# A minibinder against the flagellar basal-body rod protein FlgC

Target, FlgC: MSKPIEGGSTAIAVSGLQAQKKRIQILAENIANANSTARTPGGEPYRRQIPVFKVEPMGGDEGVVLSGVKADPKPFPQAYDPGHPAANAAGYVLLPNVNSLAESLDLKQAMKAYEANLNVLDTQDAMEKATLSILDKK

Starting binder, 74 residues: MSEKEKEIEELLEEGRKLWEELGFSNFKKVAENMWKTFKEEFKEAGLDVEEQLEEFVEFLKEIVELLRKIKKNQ

Modelled complex:
Amino acid sequence: MSKPIEGGSTAIAVSGLQAQKKRIQILAENIANANSTARTPGGEPYRRQIPVFKVEPMGGDEGVVLSGVKADPKPFPQAYDPGHPAANAAGYVLLPNVNSLAESLDLKQAMKAYEANLNVLDTQDAMEKATLSILDKK
Amino acid sequence: MSEKEKEIEELLEEGRKLWEELGFSNFKKVAENMWKTFKEEFKEAGLDVEEQLEEFVEFLKEIVELLRKIKKNQ
């Protein structure tokens, strides 16, 4: 015989913490490599990484988890810079397909989402302590 | 300016420490690339160099404050 442990907002918040932490990691890597061009003429630069999420059942509700990471198939932009070490024979450099502004704003949002999931857990703890405090005082 | 430079250095070092404690790497490179991007956006919005720097410092403070809250609640 087994007794299911509660699901609801606690399980969803923990699942959200894990997902947002991995999202933060991927966004940070994209930002860190936003200017990572090739070392050789005509070579490929850093390619943006995309988090892939899926919904999983969690105690009667649904949580979001990171299922994988895939390379962004979007073409590399090009810049004319014939003096650049990565310039091809036509003088063009392939640039990472990373939009650093978008990635930076998404990073802040992922961190806010991470903190929000922590606040859900803290609020549940505070409500339990307040209830116990009222009962203890009589 | 020298007091502002010290503030930036302290934010970057605190941010790096908290960032690494969460299991991430390359905070200073991430912050540097953010600065490059945000500087271009602020310049196009008409901000001068001091205003560009002040706006980025405020964004960096926001990031470090989020890291502090995350660390405190773990």

The site on FlgC comprised two mostly helical stretches, Lys21 to Asn35 and Ser100 to Asp122. The binder's first helix and the following loop lay mainly against the first stretch, its second helix bridged both, and its third ran from target Lys108 to Leu118.

All structures and binding outcomes here were computed predictions, and none was measured. Each design was compared with the parent, the best design up to that point, and its replacements were carried forward only where stated.

## The second and third helices and the loop

Thr37Lys + Glu41Leu was predicted to bind far worse. In the parent, Thr37 lay against target Ser100 and Leu101, and Glu41 also touched that leucine. The design could not be placed reliably, so crowding by the long lysine was only a possible explanation.

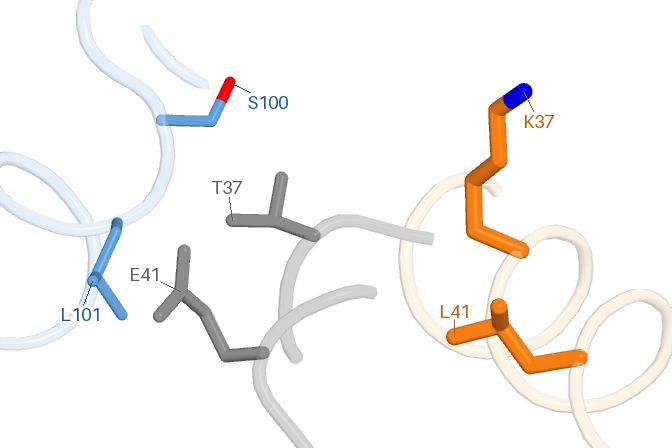
Thr37Lys + Glu41Leu laid onto the parent's pose, with old side chains in gray, new ones in orange, and target Ser100 and Leu101 in blue. In every panel, a dashed line is a polar contact in that particular model; the text follows the consensus of the predictions, so the two can differ.

Leu67Tyr + Lys69Arg ranked far lower. The parent's Leu67 rested on target Met111 and its Lys69 on target Glu115. No dependable complex emerged, but since arginine kept the charge, the bulkier tyrosine seemed the likelier problem.

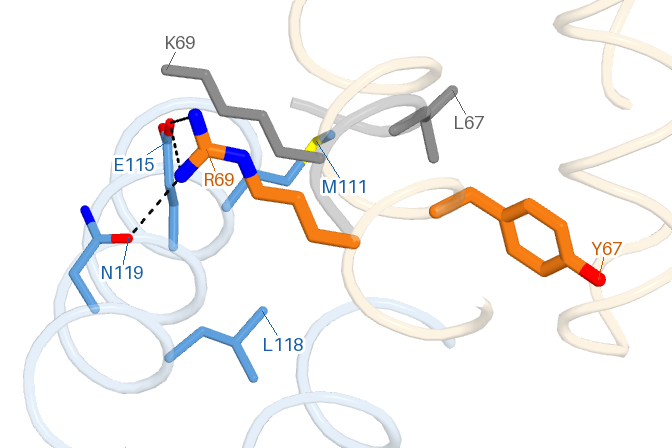
Leu67Tyr + Lys69Arg near target Met111, Glu115 and Leu118.

Phe24Gly + Ile70Met was predicted to weaken binding greatly. The binder's Phe24 had covered target Lys21, Ile24 and Gln25, while its Ile70 met target Tyr114 and Leu118. Glycine removed the ring and may have loosened the loop, although the new arrangement was too uncertain to interpret.

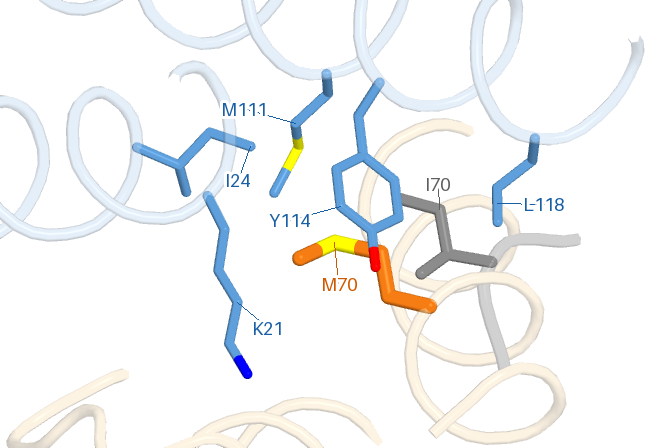
Ile70Met with target Lys21, Ile24, Met111, Tyr114 and Leu118.

Phe59Gln + Ile70Met was predicted to improve binding and became the parent. Gln59 hydrogen-bonded to target Lys108, where phenylalanine had only packed. Met70 kept target Tyr114 and exchanged Leu118 for Ile24 and Met111, its flexible chain spanning both target helices. Binder Glu62 also gained a salt bridge to target Lys112, while binder Gln74 lost its hydrogen bond to target Tyr114. Neither replacement could be credited alone, but the result pointed to Phe24Gly as the previous design's liability.

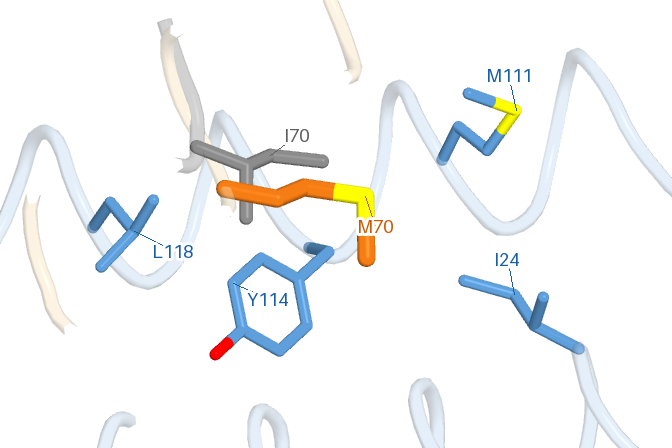
Ile70Met among target Ile24, Met111, Tyr114 and Leu118.

## Around target Met111

Trp19Tyr + Leu67Trp ranked far below the parent, in which Trp19 touched target Ala28 and Leu67 touched target Met111. The binder's position was unresolved. A second loss with an aromatic residue at binder position 67 suggested limited room there, though shrinking the ring at 19 may also have mattered.

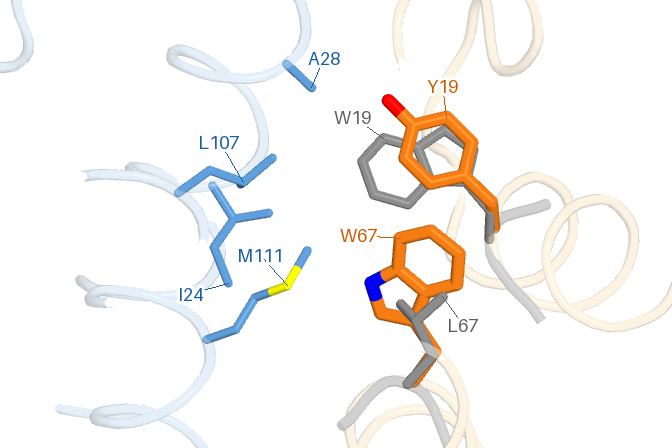
Trp19Tyr + Leu67Trp near target Ala28, Leu107 and Met111.

Glu62Trp + Ile63Leu left predicted binding about the same and was not kept. Binder position 62 traded salt bridges with target Lys108 and Lys112 for packing against Met111, Lys112 and Glu115, plus a hydrogen bond to Glu115. Position 63 moved from target Lys108 to Met111. The binder shifted and lost hydrogen bonds to target Lys21 and Ile31, so gains and losses may have cancelled.

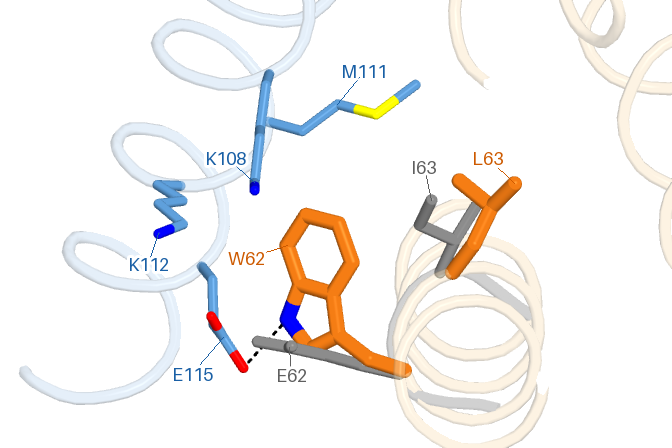
Glu62Trp + Ile63Leu, with the parent laid onto the new pose, beside target Lys108, Met111, Lys112 and Glu115.

## The second helix, between target Ile31 and Leu101

Phe38Asp + Glu41Arg was predicted to impair binding severely. Binder Phe38 had lain across target Leu101, Ser104 and Leu105, with Glu41 beside the same Leu101. The new contacts could not be trusted, but a carboxylate was plausibly a poor match for two leucines.

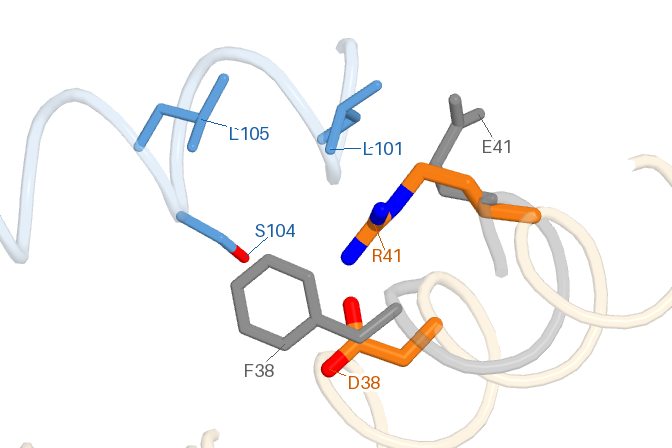
Phe38Asp + Glu41Arg facing target Leu101, Ser104 and Leu105.

Met34Gln + Lys36Tyr ranked much lower. Met34 had nestled against target Ile31, Ser104 and Leu107, whereas Gln34 offered only a hydrogen bond to the serine. Lys36 had merely grazed target Asn35, and Tyr36 found no lasting partner. Lost hydrophobic packing at binder position 34 was therefore the likelier cause.

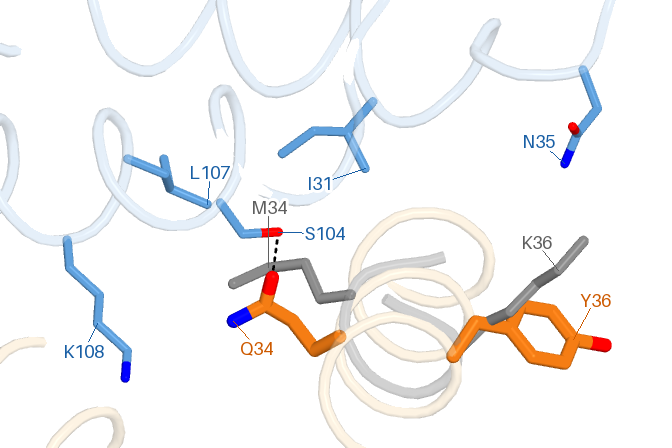
Met34Gln + Lys36Tyr with target Ile31, Asn35, Ser104 and Leu107.

Ser25Lys + Thr37Ala was predicted to boost binding, and both replacements were carried forward. Ala37 touched target Ser100 and Leu101 just as threonine had, and binder position 25 made no consistent contact before or after. The contacts did not explain the gain, although alanine's preference for helices may have helped.

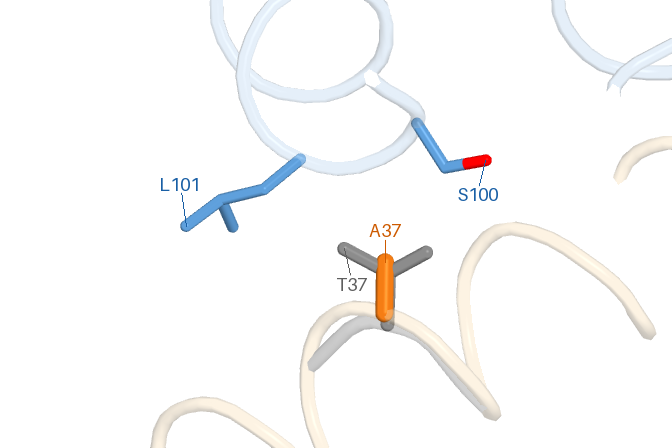
Thr37Ala against target Ser100 and Leu101.

With Asn33Tyr + Leu66Trp, the binder was predicted to bind much worse. Its Asn33 had hydrogen-bonded to target Asn35 and the backbone of Ile31 and Ala32, and its Leu66 had sat on target Met111 and Lys112. No reliable placement was found. Tyrosine probably could not reproduce the small amide's bonds, and tryptophan may have added crowding.

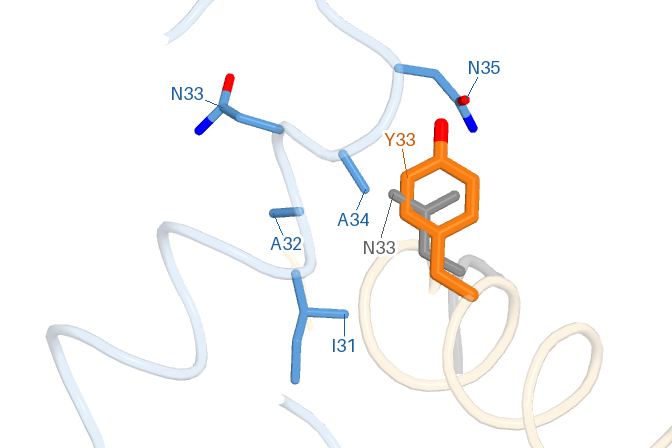
Binder Asn33Tyr beside target Ile31 through Asn35.

Gly23Ala + Val30Ala was predicted to diminish binding sharply. Binder position 23 only brushed target Gln25 either way. Ala30 retained target Ile31 and Ala32 but lost valine's contact with Ala28. The backbone of binder Leu22 also lost its hydrogen bond to target Lys21, so both thinner packing and an altered loop were plausible causes.

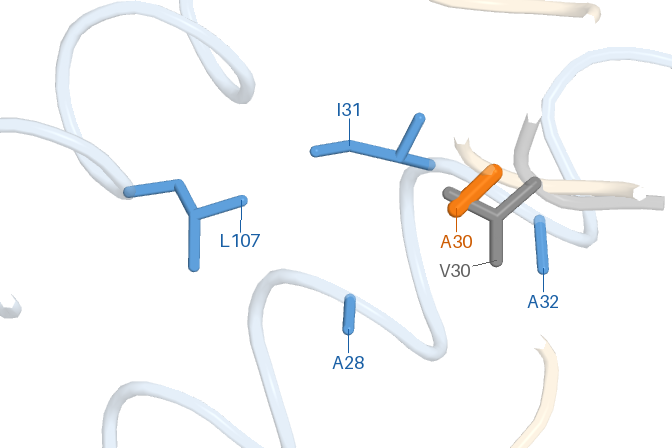
Val30Ala near target Ala28, Ile31 and Ala32.

Met34Tyr + Ala37Tyr ranked far lower. Tyr34 gave up methionine's packing and only skimmed target Ser104 and Lys108, while Tyr37 kept target Leu101 and swapped Ser100 for Leu105. Binder Asn33 left the backbone of target Ile31 and Ala32 for Ser100, suggesting that the two rings disturbed the seating of the helix.

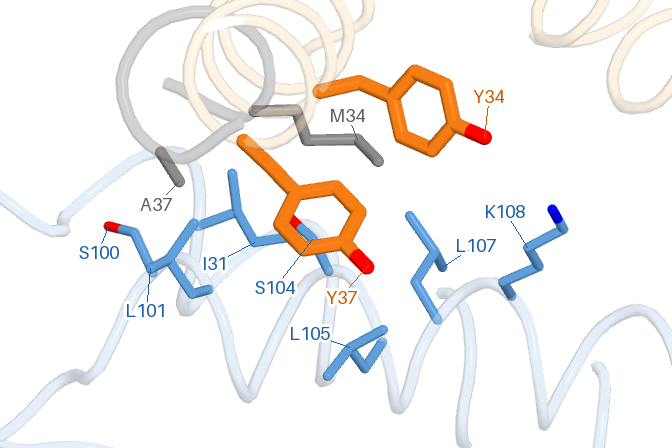
Met34Tyr + Ala37Tyr among target Ile31, Leu101, Ser104 and Leu105.

## Around target Ser104 and Lys108

Glu41Tyr + Gln59Phe was predicted to strengthen binding and became the parent. Tyr41 still met target Leu101, with a ring that probably suited leucine better than a carboxylate did. The restored Phe59 packed against target Ser104 and Lys108 in place of glutamine's hydrogen bond, and binder Glu62 lost its salt bridge to target Lys112. Glutamine at 59 was thus dispensable, though neither replacement was tested alone.

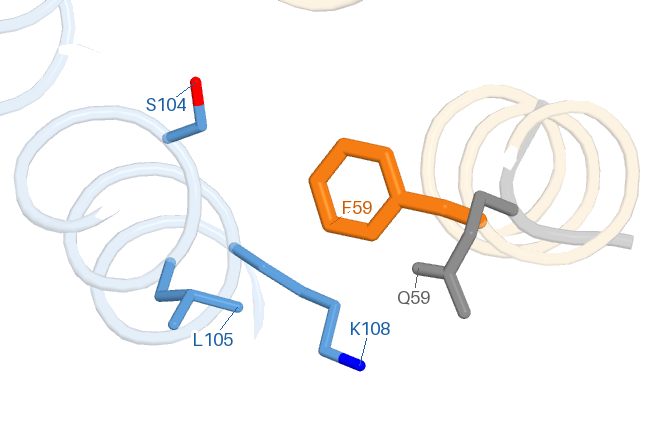
Gln59Phe beside target Ser104, Leu105 and Lys108.

Met34Tyr + Glu62Lys was predicted to bind far worse. Of methionine's target partners, Tyr34 kept Ser104 and lost Ile31 and Leu107. Lys62 made no lasting contact, whereas glutamate had formed a salt bridge with target Lys108. Poor fit and repulsion between lysines could both have contributed.

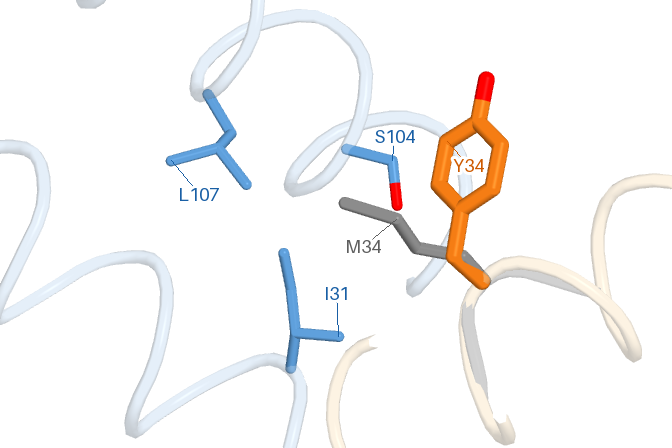
Met34Tyr facing target Ile31, Ser104 and Leu107.

## Across both target helices

Asn33Gln + Met70Val ranked much lower. Binder Gln33 still hydrogen-bonded to target Asn35 but merely packed against Ile31 and Ala32, as though one extra carbon had misaligned the amide with their backbone. The shorter Val70 kept target Tyr114 but met Glu115 and Leu118 instead of Ile24 and Met111.

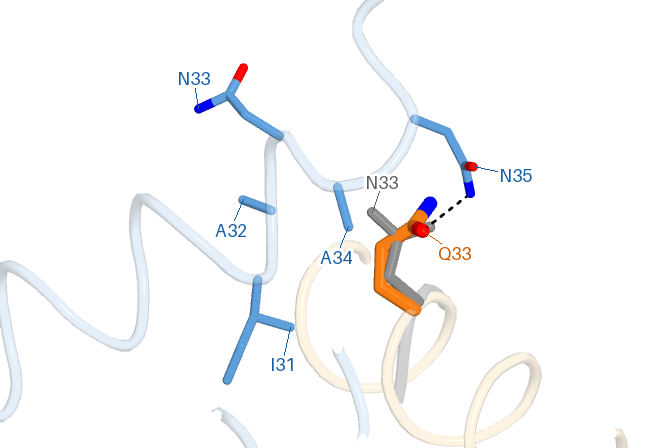
Binder Asn33Gln with target Ile31, Ala32 and Asn35.

Phe24Gly + Phe38Leu was predicted to weaken binding severely. Leu38 preserved phenylalanine's contact with target Leu101, but Gly24 left target Lys21, Ile24 and Gln25 without the ring's packing. Nearby, binder Leu22 lost its bond to target Lys21, and binder Asn26 came away from target Ala32. The loop seemed the main casualty.

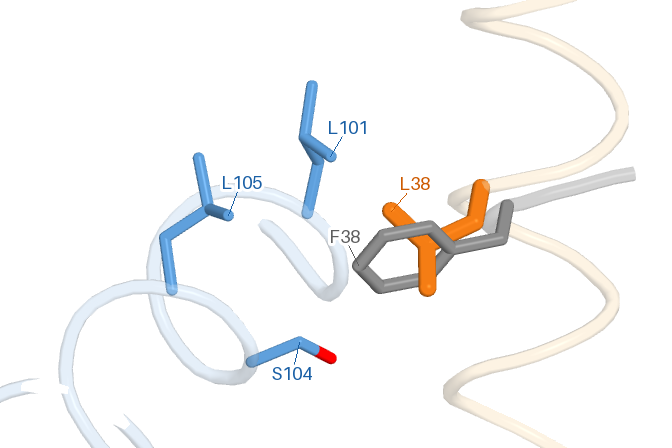
Phe38Leu near target Leu101, Ser104 and Leu105.

Tyr41Ile + Met70Ile ranked lower. Ile41 stayed on target Leu101. Ile70 retained target Met111 and Tyr114 and added Glu115 and Leu118, but no longer reached target Ile24. Binder Lys69 also lost its salt bridge to target Glu115. Methionine's reach may have counted for more than the added packing, though losing the ring at 41 could also have contributed.

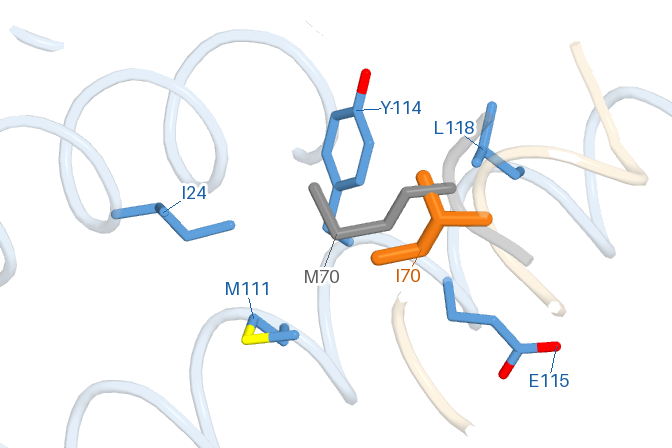
Met70Ile among target Ile24, Met111, Tyr114, Glu115 and Leu118.

Phe24Gln + Met34Phe was predicted to impair binding greatly. The design had no trustworthy placement. It took away the ring covering target Lys21, Ile24 and Gln25, and introduced a rigid one where methionine had fitted among target Ile31, Ser104 and Leu107. Either change could have been responsible.

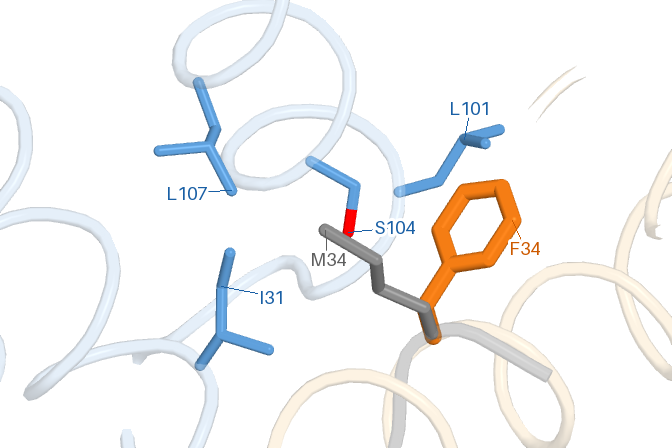
Met34Phe with target Ile31, Leu101, Ser104 and Leu107.

Leu22Gln + Leu66Ala ranked far lower than the parent. Binder position 22 still hydrogen-bonded to target Lys21, while Ala66 kept target Met111 but lost Lys112. The binder shifted and its Met70 left target Met111, suggesting that one or both leucines had helped hold it in place.

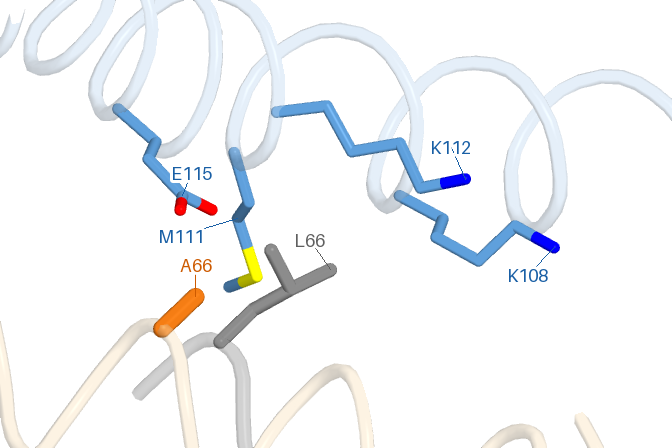
Leu66Ala near target Lys108, Met111, Lys112 and Glu115.

## The whole interface

The best design came from Glu41Tyr + Gln59Phe. It differed from the start by Ser25Lys + Thr37Ala + Glu41Tyr + Ile70Met and was predicted to bind far better, with a confidently modelled interface.

Final binder: MSEKEKEIEELLEEGRKLWEELGFKNFKKVAENMWKAFKEYFKEAGLDVEEQLEEFVEFLKEIVELLRKMKKNQ

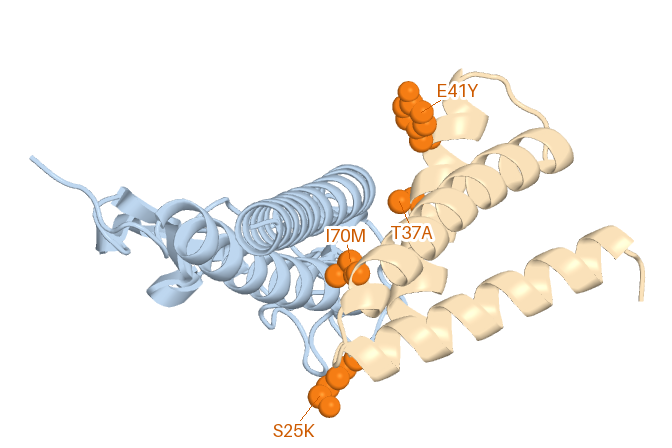
The final complex, with FlgC in pale blue, the binder in pale orange, and side chains that differ from the start as orange spheres.

Because replacements came in pairs, the preferences of single positions remained inferences. Along the target's first stretch, the predictions favored a binder with an aromatic Phe24 over target Ile24, a branched Val30 reaching target Ala28, and a short Asn33 amide bonding to the target backbone. Between the target helices they favored flexible, hydrophobic methionines at binder positions 34 and 70.

Around target Leu101, the favored binder combined a small residue at 37 with aromatic residues at 38 and 41. Further along, it kept Trp19, Leu66 and Leu67 against target Met111. Binder position 59 accepted phenylalanine or glutamine beside target Lys108, and position 62 accepted glutamate or, together with Leu63, tryptophan.

The predictions argued against stripping the ring from binder position 24, enlarging 33, putting glutamine or a ring at 34, adding bulk at 37 or 67, or placing an acid at 38 or a lysine at 62.